# Designing a minibinder against a DUF1579 family protein

The target is a DUF1579 family protein from the FCB group.

Target sequence: MESDLNAAQPPRPGPEHAALAPFIGRWRTSGQVLASGSAPALEIAGVDEYEWLPGGFFLLHRVDVRIGGEPARALEIIGWDAGRGTYFMRSFDDQGNAGEMQARVHADGTWRFAGDTERFTGVFSDGGDTLTGRWERREGDEWLPWMDVHLTKGDG

Starting binder sequence: EEFEFSMSASPRDTYRIIFRNDEGTGTIYFRIIRRRRRDDDDDDDEEEEEEEDIRLPANEESIDRIVNEASKYAPRQSILFRAYLRALREA

Predicted complex (target, then binder):
């Protein structure tokens, strides 16, 4: 028998990992930071890209957009936390901040990512070629609309 | 021109963040006012405490300083601060 130490033994992704597949691809992003108080709305435009990390357990999400014309870049890792029974996301932005969210997919296909003060709700449509989402921010006990995004799959 | 908005750093800490561009003096104002609420549904009392009140010349170094300082209070939202400051200067 061949002595390939890893040929037949590596763990395989399961259904929960496979459920992340709709995110895979390069997306053209458009959207808006909503007006807030006296601050104006700001345009969001750019690219979001999701790919599998080796092994198929985690997504790598690269954010490369402009907000009000200013570059905004971030990297996110998304995976399944079997112990908690939820997805997680860890983020690292171009301002030196790191963050964490938990996420769930609902039976109707809606995705929700939630942290202490921000959350995102997203829905795939058009056969998986469109992702429409809303970011909300917390203010006290309320959750207020913050940013709306529209991602379309395809090369920008 | 002035942009005022709120951002939360935690469930209990909300900040009023104020950016103002005074073209008459070539100055950018940066103020942060912390608003603290209890987690009690029946308690509407708020305390406000000014955390920062800074006046700087309207230049790129000042924007960098303001972004860095404001990020200490609301780091998760800091990705937007530069865009707001740029929009304010161009208004």
């Amino acid at each position: 028998m061949e002595s390939d130490l890893n040929a037949a033994q590596p763990p395989r992704p399961g259904p929960e990992h496979a459920a992340l597949a709709p995110f895979i691809g390069r997306w053209r992003t458009s959207g808006q930071v909503l007006a807030s108080g006296s601050a104006p709305a700001l345009e969001i435009a750019g690219v979001d890209e999701y790919e599998w990390l080796p092994g198929g357990f985690f997504l790598l999400h690269r954010v490369d957009v402009r907000i009000g014309g200013e570059p905004a870049r971030a990297l996110e890792i998304i995976g399944w936390d079997a112990g908690r029974g939820t997805y997680f996301m860890r983020s690292f932005d171009d301002q030196g901040n790191a963050g964490e969210m938990q996420a769930r997919v609902h039976a109707d296909g809606t995705w929700r990512f939630a942290g202490d003060t921000e959350r995102f709700t997203g829905v795939f449509s058009d056969g998986g070629d469109t992702l429409t989402g809303r970011w909300e921010r917390r203010e006290g006990d309320e959750w207020l609309p913050w940013m709306d995004v529209h991602l379309t799959k395809g090369d920008g | 021109e002035e942009f005022e908005f709120s951002m939360s750093a935690s469930p209990r800490d909300t900040y009023r963040i104020i950016f103002r561009n005074d073209e008459g003096t070539g100055t950018i104002y940066f103020r942060i006012i912390r608003r603290r609420r209890r987690d009690d549904d029946d308690d509407d009392d708020e305390e406000e405490e000014e955390e920062e009140d800074i006046r700087l010349p309207a230049n790129e170094e000042s924007i960098d300083r303001i972004v860095n300082e404001a990020s200490k209070y609301a780091p998760r939202q800091s990705i937007l601060f530069r865009a707001y400051l740029r929009a304010l200067r161009e208004a």

Every structure here is a computer model, and every binding outcome is a prediction drawn from such models rather than a measurement.

## The first strand and the binder's loops

Step 1. Is the interaction with the target likely to be reinforced by changing the binder's serine 6 to threonine?

Result: No, it is likely left about as is, so serine stays. On the first strand, either residue makes a backbone hydrogen bond with the target's Arg137. Threonine trades serine's hydrogen bond to the target's Glu139 for simple contact, apparently an even exchange.

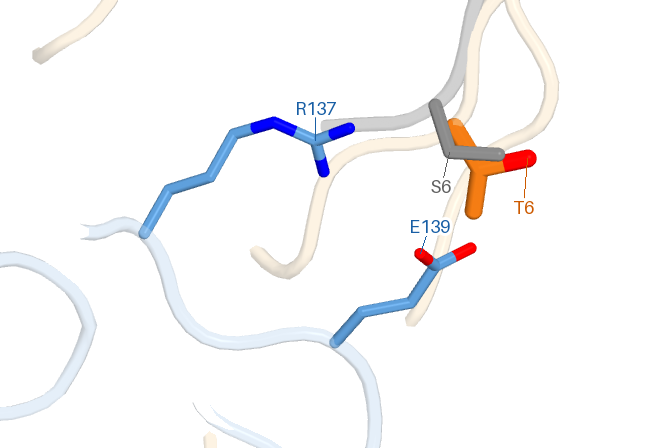
Serine 6 to threonine beside the target's Arg137 and Glu139, with the old side chain gray, the new one orange and target residues blue. Each close-up shows one of several predicted models, with close polar atoms joined by dashes; a bond that most other predictions lack is treated as absent in the text.

Step 2. Does changing the binder's arginine 76 to lysine disrupt its association with the target?

Result: No, predicted association is promoted, and this becomes the current lead. In the loop before helix 2, arginine forms a salt bridge with the target's Glu118, whereas lysine rests against the target's Asn97. The binder's Ile79 gains contact with target Gln95, while its Ser78 loses a hydrogen bond to Asn97 and its Leu80 and Ala83 leave target Ile67. These shifts do not readily explain the gain.

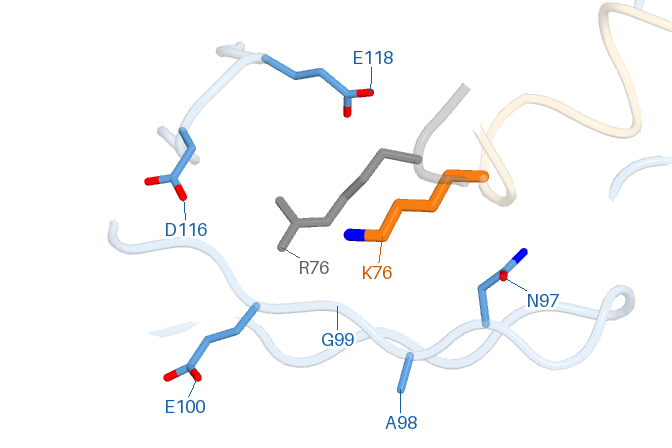
Arginine 76 to lysine, with target residues including Asn97 and Glu118.

Step 3. Statement: changing the binder's proline 11 to arginine and glutamate 51 to valine would impair recognition of the target. True?

Result: True, predicted recognition is impaired, and the pair is dropped. Loop position 11 touches the target's Arg138 either way, and position 51, on strand 4, has no lasting contact. Arginine may cost loop rigidity and bring like charges together, but neither replacement is tested alone.

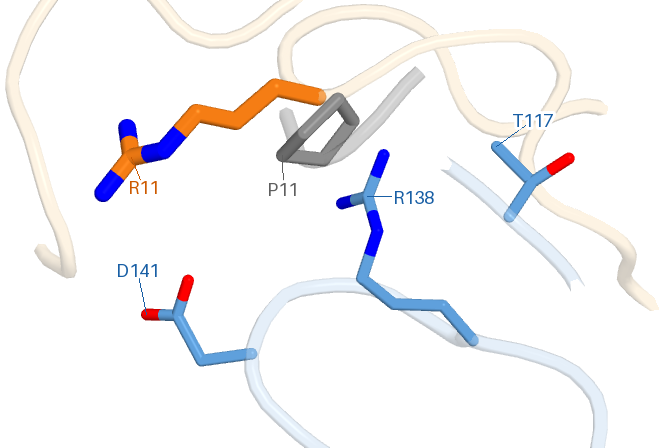
Proline 11 to arginine near the target's Thr117, Arg138 and Asp141.

## Helix 2 and the loop leading into it

Step 4. Is the interaction likely to be reinforced by changing the binder's glutamine 77 to leucine and arginine 82 to histidine?

Result: No, it is likely undermined severely, so the current lead stands. The binder's Gln77 hydrogen-bonds to the target's Glu118 and lies against Trp146, while its Arg82 meets the target's Glu70. The variant cannot be placed reliably, so its contacts are unknown. Leucine's side chain cannot hydrogen-bond and histidine is shorter and mostly uncharged, so either could contribute.

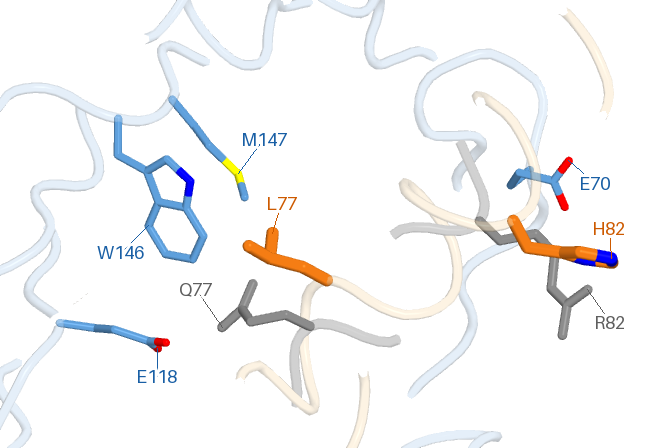
Glutamine 77 to leucine and arginine 82 to histidine, laid onto the earlier design's pose near the target's Glu70, Glu118 and Trp146.

Step 5. Does changing the binder's serine 62 to glycine and isoleucine 79 to valine disrupt association?

Result: No, predicted association is promoted, and both join Lys76 in the current lead. Position 62, in helix 1, stays off the interface. In helix 2, valine keeps isoleucine's contacts with the target's Glu70 and Ala72 but touches Ile67 instead of Gln95, which now hydrogen-bonds to the binder's Ser78. The smaller side chain may fit this hydrophobic spot better, though this step cannot separate the replacements.

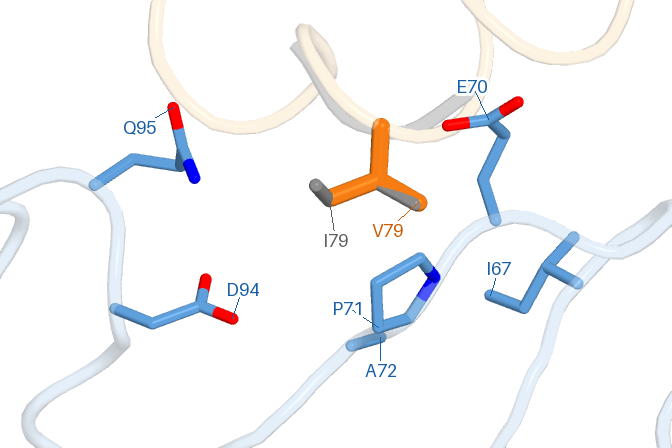
Isoleucine 79 to valine among the target's Ile67, Glu70, Ala72 and Gln95.

## The first strand and the helices

Step 6. Statement: changing the binder's glutamate 4 to aspartate and isoleucine 66 to leucine would impair recognition. True?

Result: True, predicted recognition is impaired, and neither is kept. The binder's Glu4 pairs backbone to backbone with the target's Ser38, whereas Asp4 only grazes Ser36 and Ser38. Position 66, in helix 1, stays clear of the target. The loosened strand may matter, but either replacement could cause it.

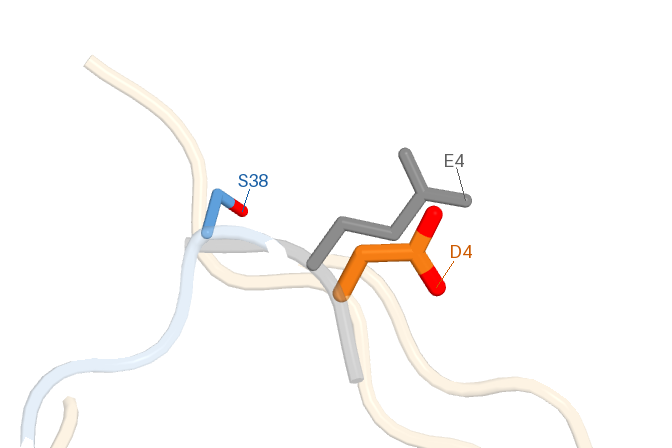
Glutamate 4 to aspartate beside the target's Ser38.

Step 7. Is the interaction likely to be reinforced by changing the binder's arginine 86 to glutamate and alanine 87 to tyrosine?

Result: No, it is likely undermined severely, and the pair is discarded. On helix 2, a salt bridge with the target's Glu70 gives way to neighboring negative charges. Tyrosine reaches the target's Pro40, which alanine does not, but the binder's Glu4 loses its bonding to target Ser38. Repulsion and crowding are both plausible causes.

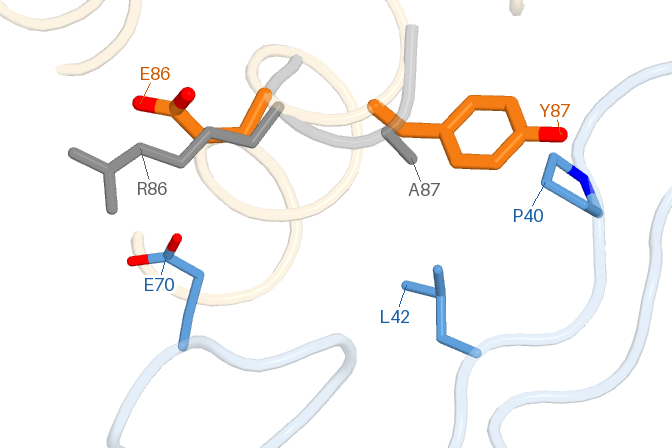
Arginine 86 to glutamate and alanine 87 to tyrosine, with the target's Pro40, Leu42 and Glu70.

Step 8. Does changing the binder's phenylalanine 3 to tyrosine and glutamate 4 to aspartate disrupt association?

Result: No, predicted association is essentially unaffected, and the current lead stays. Tyrosine keeps an aromatic ring against the target's Ala39 and Pro40. Aspartate retains the backbone pairing with target Ser38 this time, so it does not inevitably break that link.

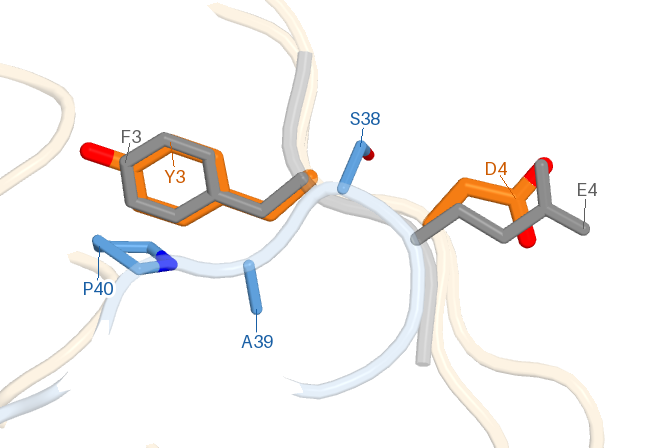
Phenylalanine 3 to tyrosine and glutamate 4 to aspartate beside the target's Ser38, Ala39 and Pro40.

Step 9. Statement: changing the binder's phenylalanine 3 to methionine would impair recognition. True?

Result: True, predicted recognition is impaired, so phenylalanine stays. Methionine still reaches the target's Ala39 and Pro40, but the binder's Glu4 loses its backbone pairing with target Ser38, and its Phe5 leaves Ala39. A flat ring may steady this strand better than a flexible chain.

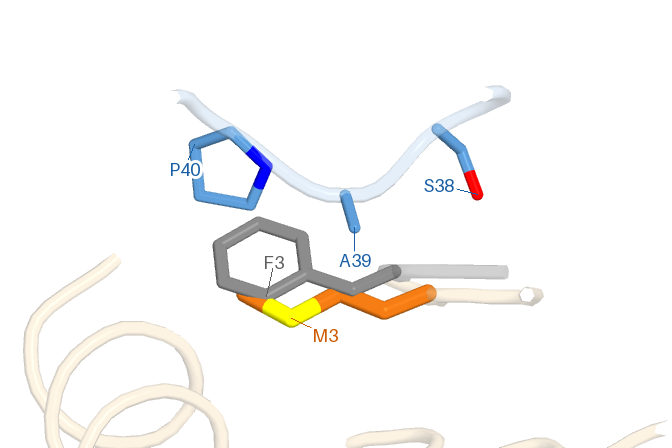
Phenylalanine 3 to methionine beside the target's Ser38, Ala39 and Pro40.

## Contacts around the target's Glu118, Pro40 and Ile67

Step 10. Is the interaction likely to be reinforced by changing the binder's glutamine 77 to asparagine?

Result: No, it is likely undermined, and glutamine stays. Asparagine offers the same amide on a shorter side chain. It loses the hydrogen bond to the target's Glu118 and only brushes Trp146, suggesting that reach matters.

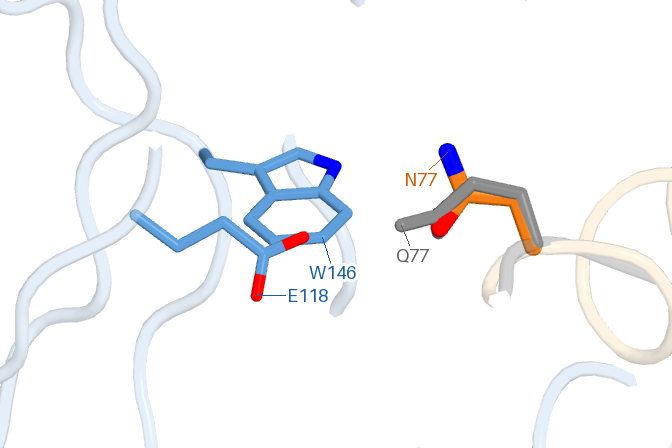
Glutamine 77 to asparagine near the target's Glu118 and Trp146.

Step 11. Does changing the binder's phenylalanine 3 to leucine disrupt association?

Result: Yes, predicted association is badly disrupted, and leucine is dropped. It touches the target's Pro40 but not Ala39, and the neighboring backbone pairing with target Ser38 again disappears. Hydrophobicity alone seems insufficient here.

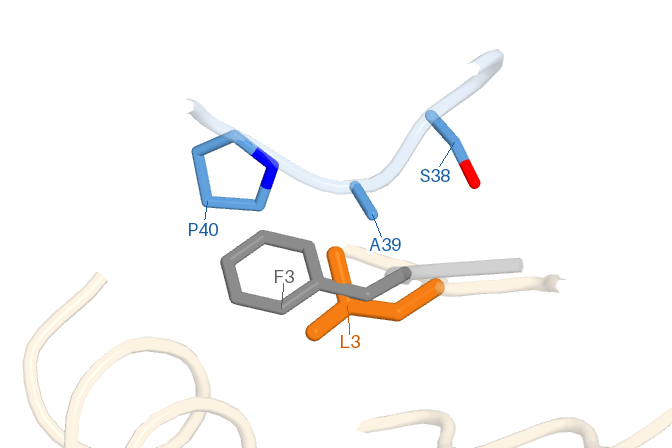
Phenylalanine 3 to leucine beside the target's Ser38, Ala39 and Pro40.

Step 12. Statement: changing the binder's valine 79 to isoleucine would impair recognition. True?

Result: True, predicted recognition is impaired, so valine stays. Isoleucine keeps the target's Ala72 and touches Gln95 but loses Ile67 and Glu70, perhaps because its extra carbon fits poorly. With the binder's Gly62 unchanged, this reversal shows that valine itself contributes to the predicted gain.

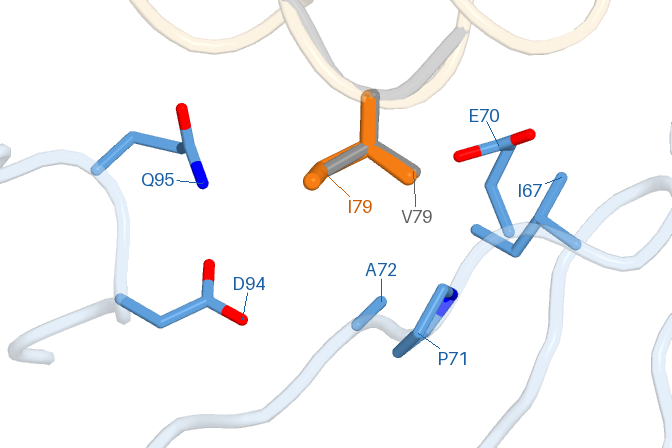
Valine 79 to isoleucine among the target's Ile67, Glu70, Ala72 and Gln95.

Step 13. Is the interaction likely to be reinforced by changing the binder's glutamate 4 to aspartate and glutamine 77 to histidine?

Result: No, it is likely undermined, and the current lead stands. Histidine preserves the hydrogen bond to the target's Glu118 and the contact with Trp146. Asp4 still hydrogen-bonds to target Ser38 but loses the backbone-to-backbone pairing, and the binder's Val79 leaves target Ile67. The cost cannot be assigned to either replacement.

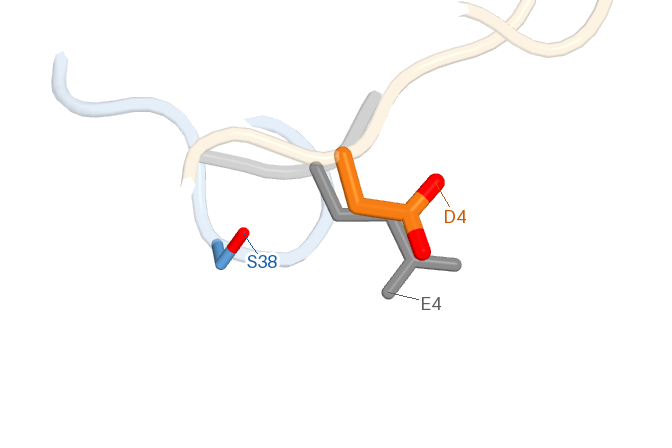
Glutamate 4 to aspartate next to the target's Ser38.

## The target-facing side of helix 2

Step 14. Does changing the binder's alanine 83 to glycine disrupt association?

Result: Yes, predicted association is badly disrupted, so alanine stays. Its methyl group rests against the target's Glu70, whereas glycine makes only faint contact with Leu42, Ile67, Gly68 and Glu70. Glycine probably leaves a gap and may also destabilize the helix.

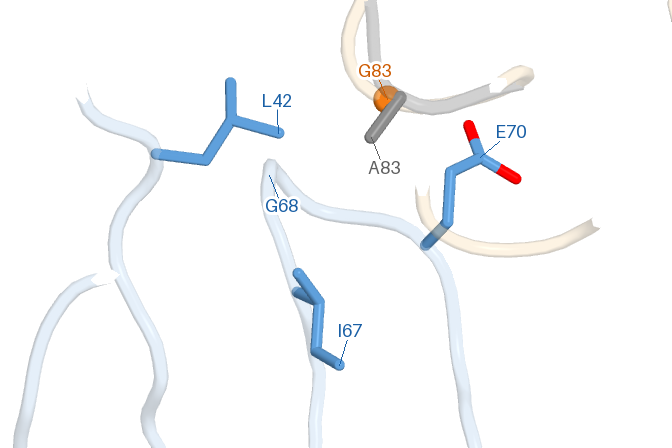
Alanine 83 to glycine near the target's Leu42, Ile67, Gly68 and Glu70.

Step 15. Statement: changing the binder's aspartate 44 to glycine and tyrosine 84 to asparagine would impair recognition. True?

Result: True, predicted recognition is severely impaired, and neither is kept. No dependable bound arrangement emerges. In the current lead, loop residue Asp44 is off the interface, while Tyr84 covers the target's Ala39, Pro40 and Leu42. Losing that ring is the likelier cause, though it is not tested alone.

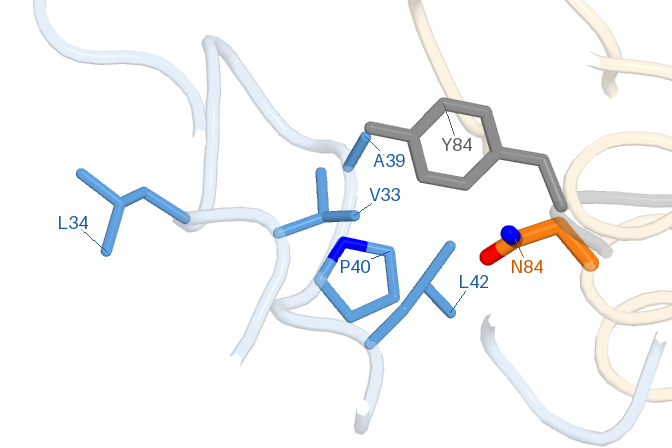
Tyrosine 84 to asparagine, laid onto the earlier design's pose near the target's Ala39, Pro40 and Leu42.

## What this target wants from a binder

The best design comes from step 5 and carries serine 62 to glycine, arginine 76 to lysine and isoleucine 79 to valine. It is predicted to bind far better than the start, with a confidently modelled interface.

Final binder sequence: EEFEFSMSASPRDTYRIIFRNDEGTGTIYFRIIRRRRRDDDDDDDEEEEEEEDIRLPANEEGIDRIVNEASKYAPKQSVLFRAYLRALREA

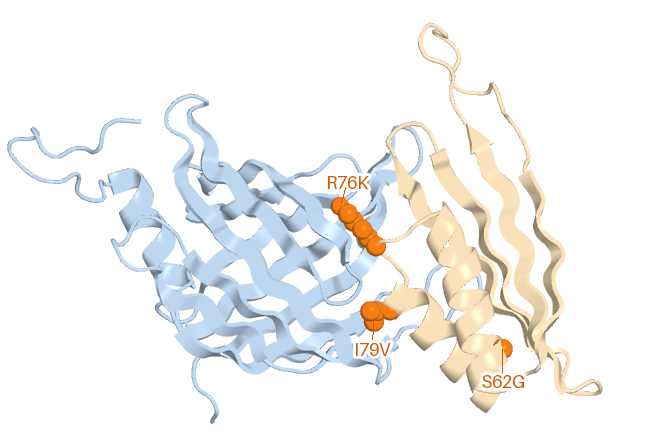
The whole final complex, with the target pale blue, the binder pale orange and side chains that differ from the start as orange spheres.

Along the binder's first strand, the predictions favor an aromatic ring at position 3 against the target's Ala39 and Pro40, backbone pairing from position 4 to target Ser38, and serine or threonine at position 6 beside target Arg137 and Glu139.

In the loop before helix 2, they favor lysine over arginine at 76, and glutamine at 77 to reach the target's Glu118 and Trp146. On the helix, they favor valine at 79 and alanine at 83. Paired replacements suggest, less firmly, keeping Arg82 and Arg86 beside the target's Glu70, and Tyr84 over its hydrophobic patch.

The predictions argue against methionine or leucine at binder position 3, asparagine at 77, isoleucine at 79, glycine at 83 and, probably, a negative charge facing the target's Glu70.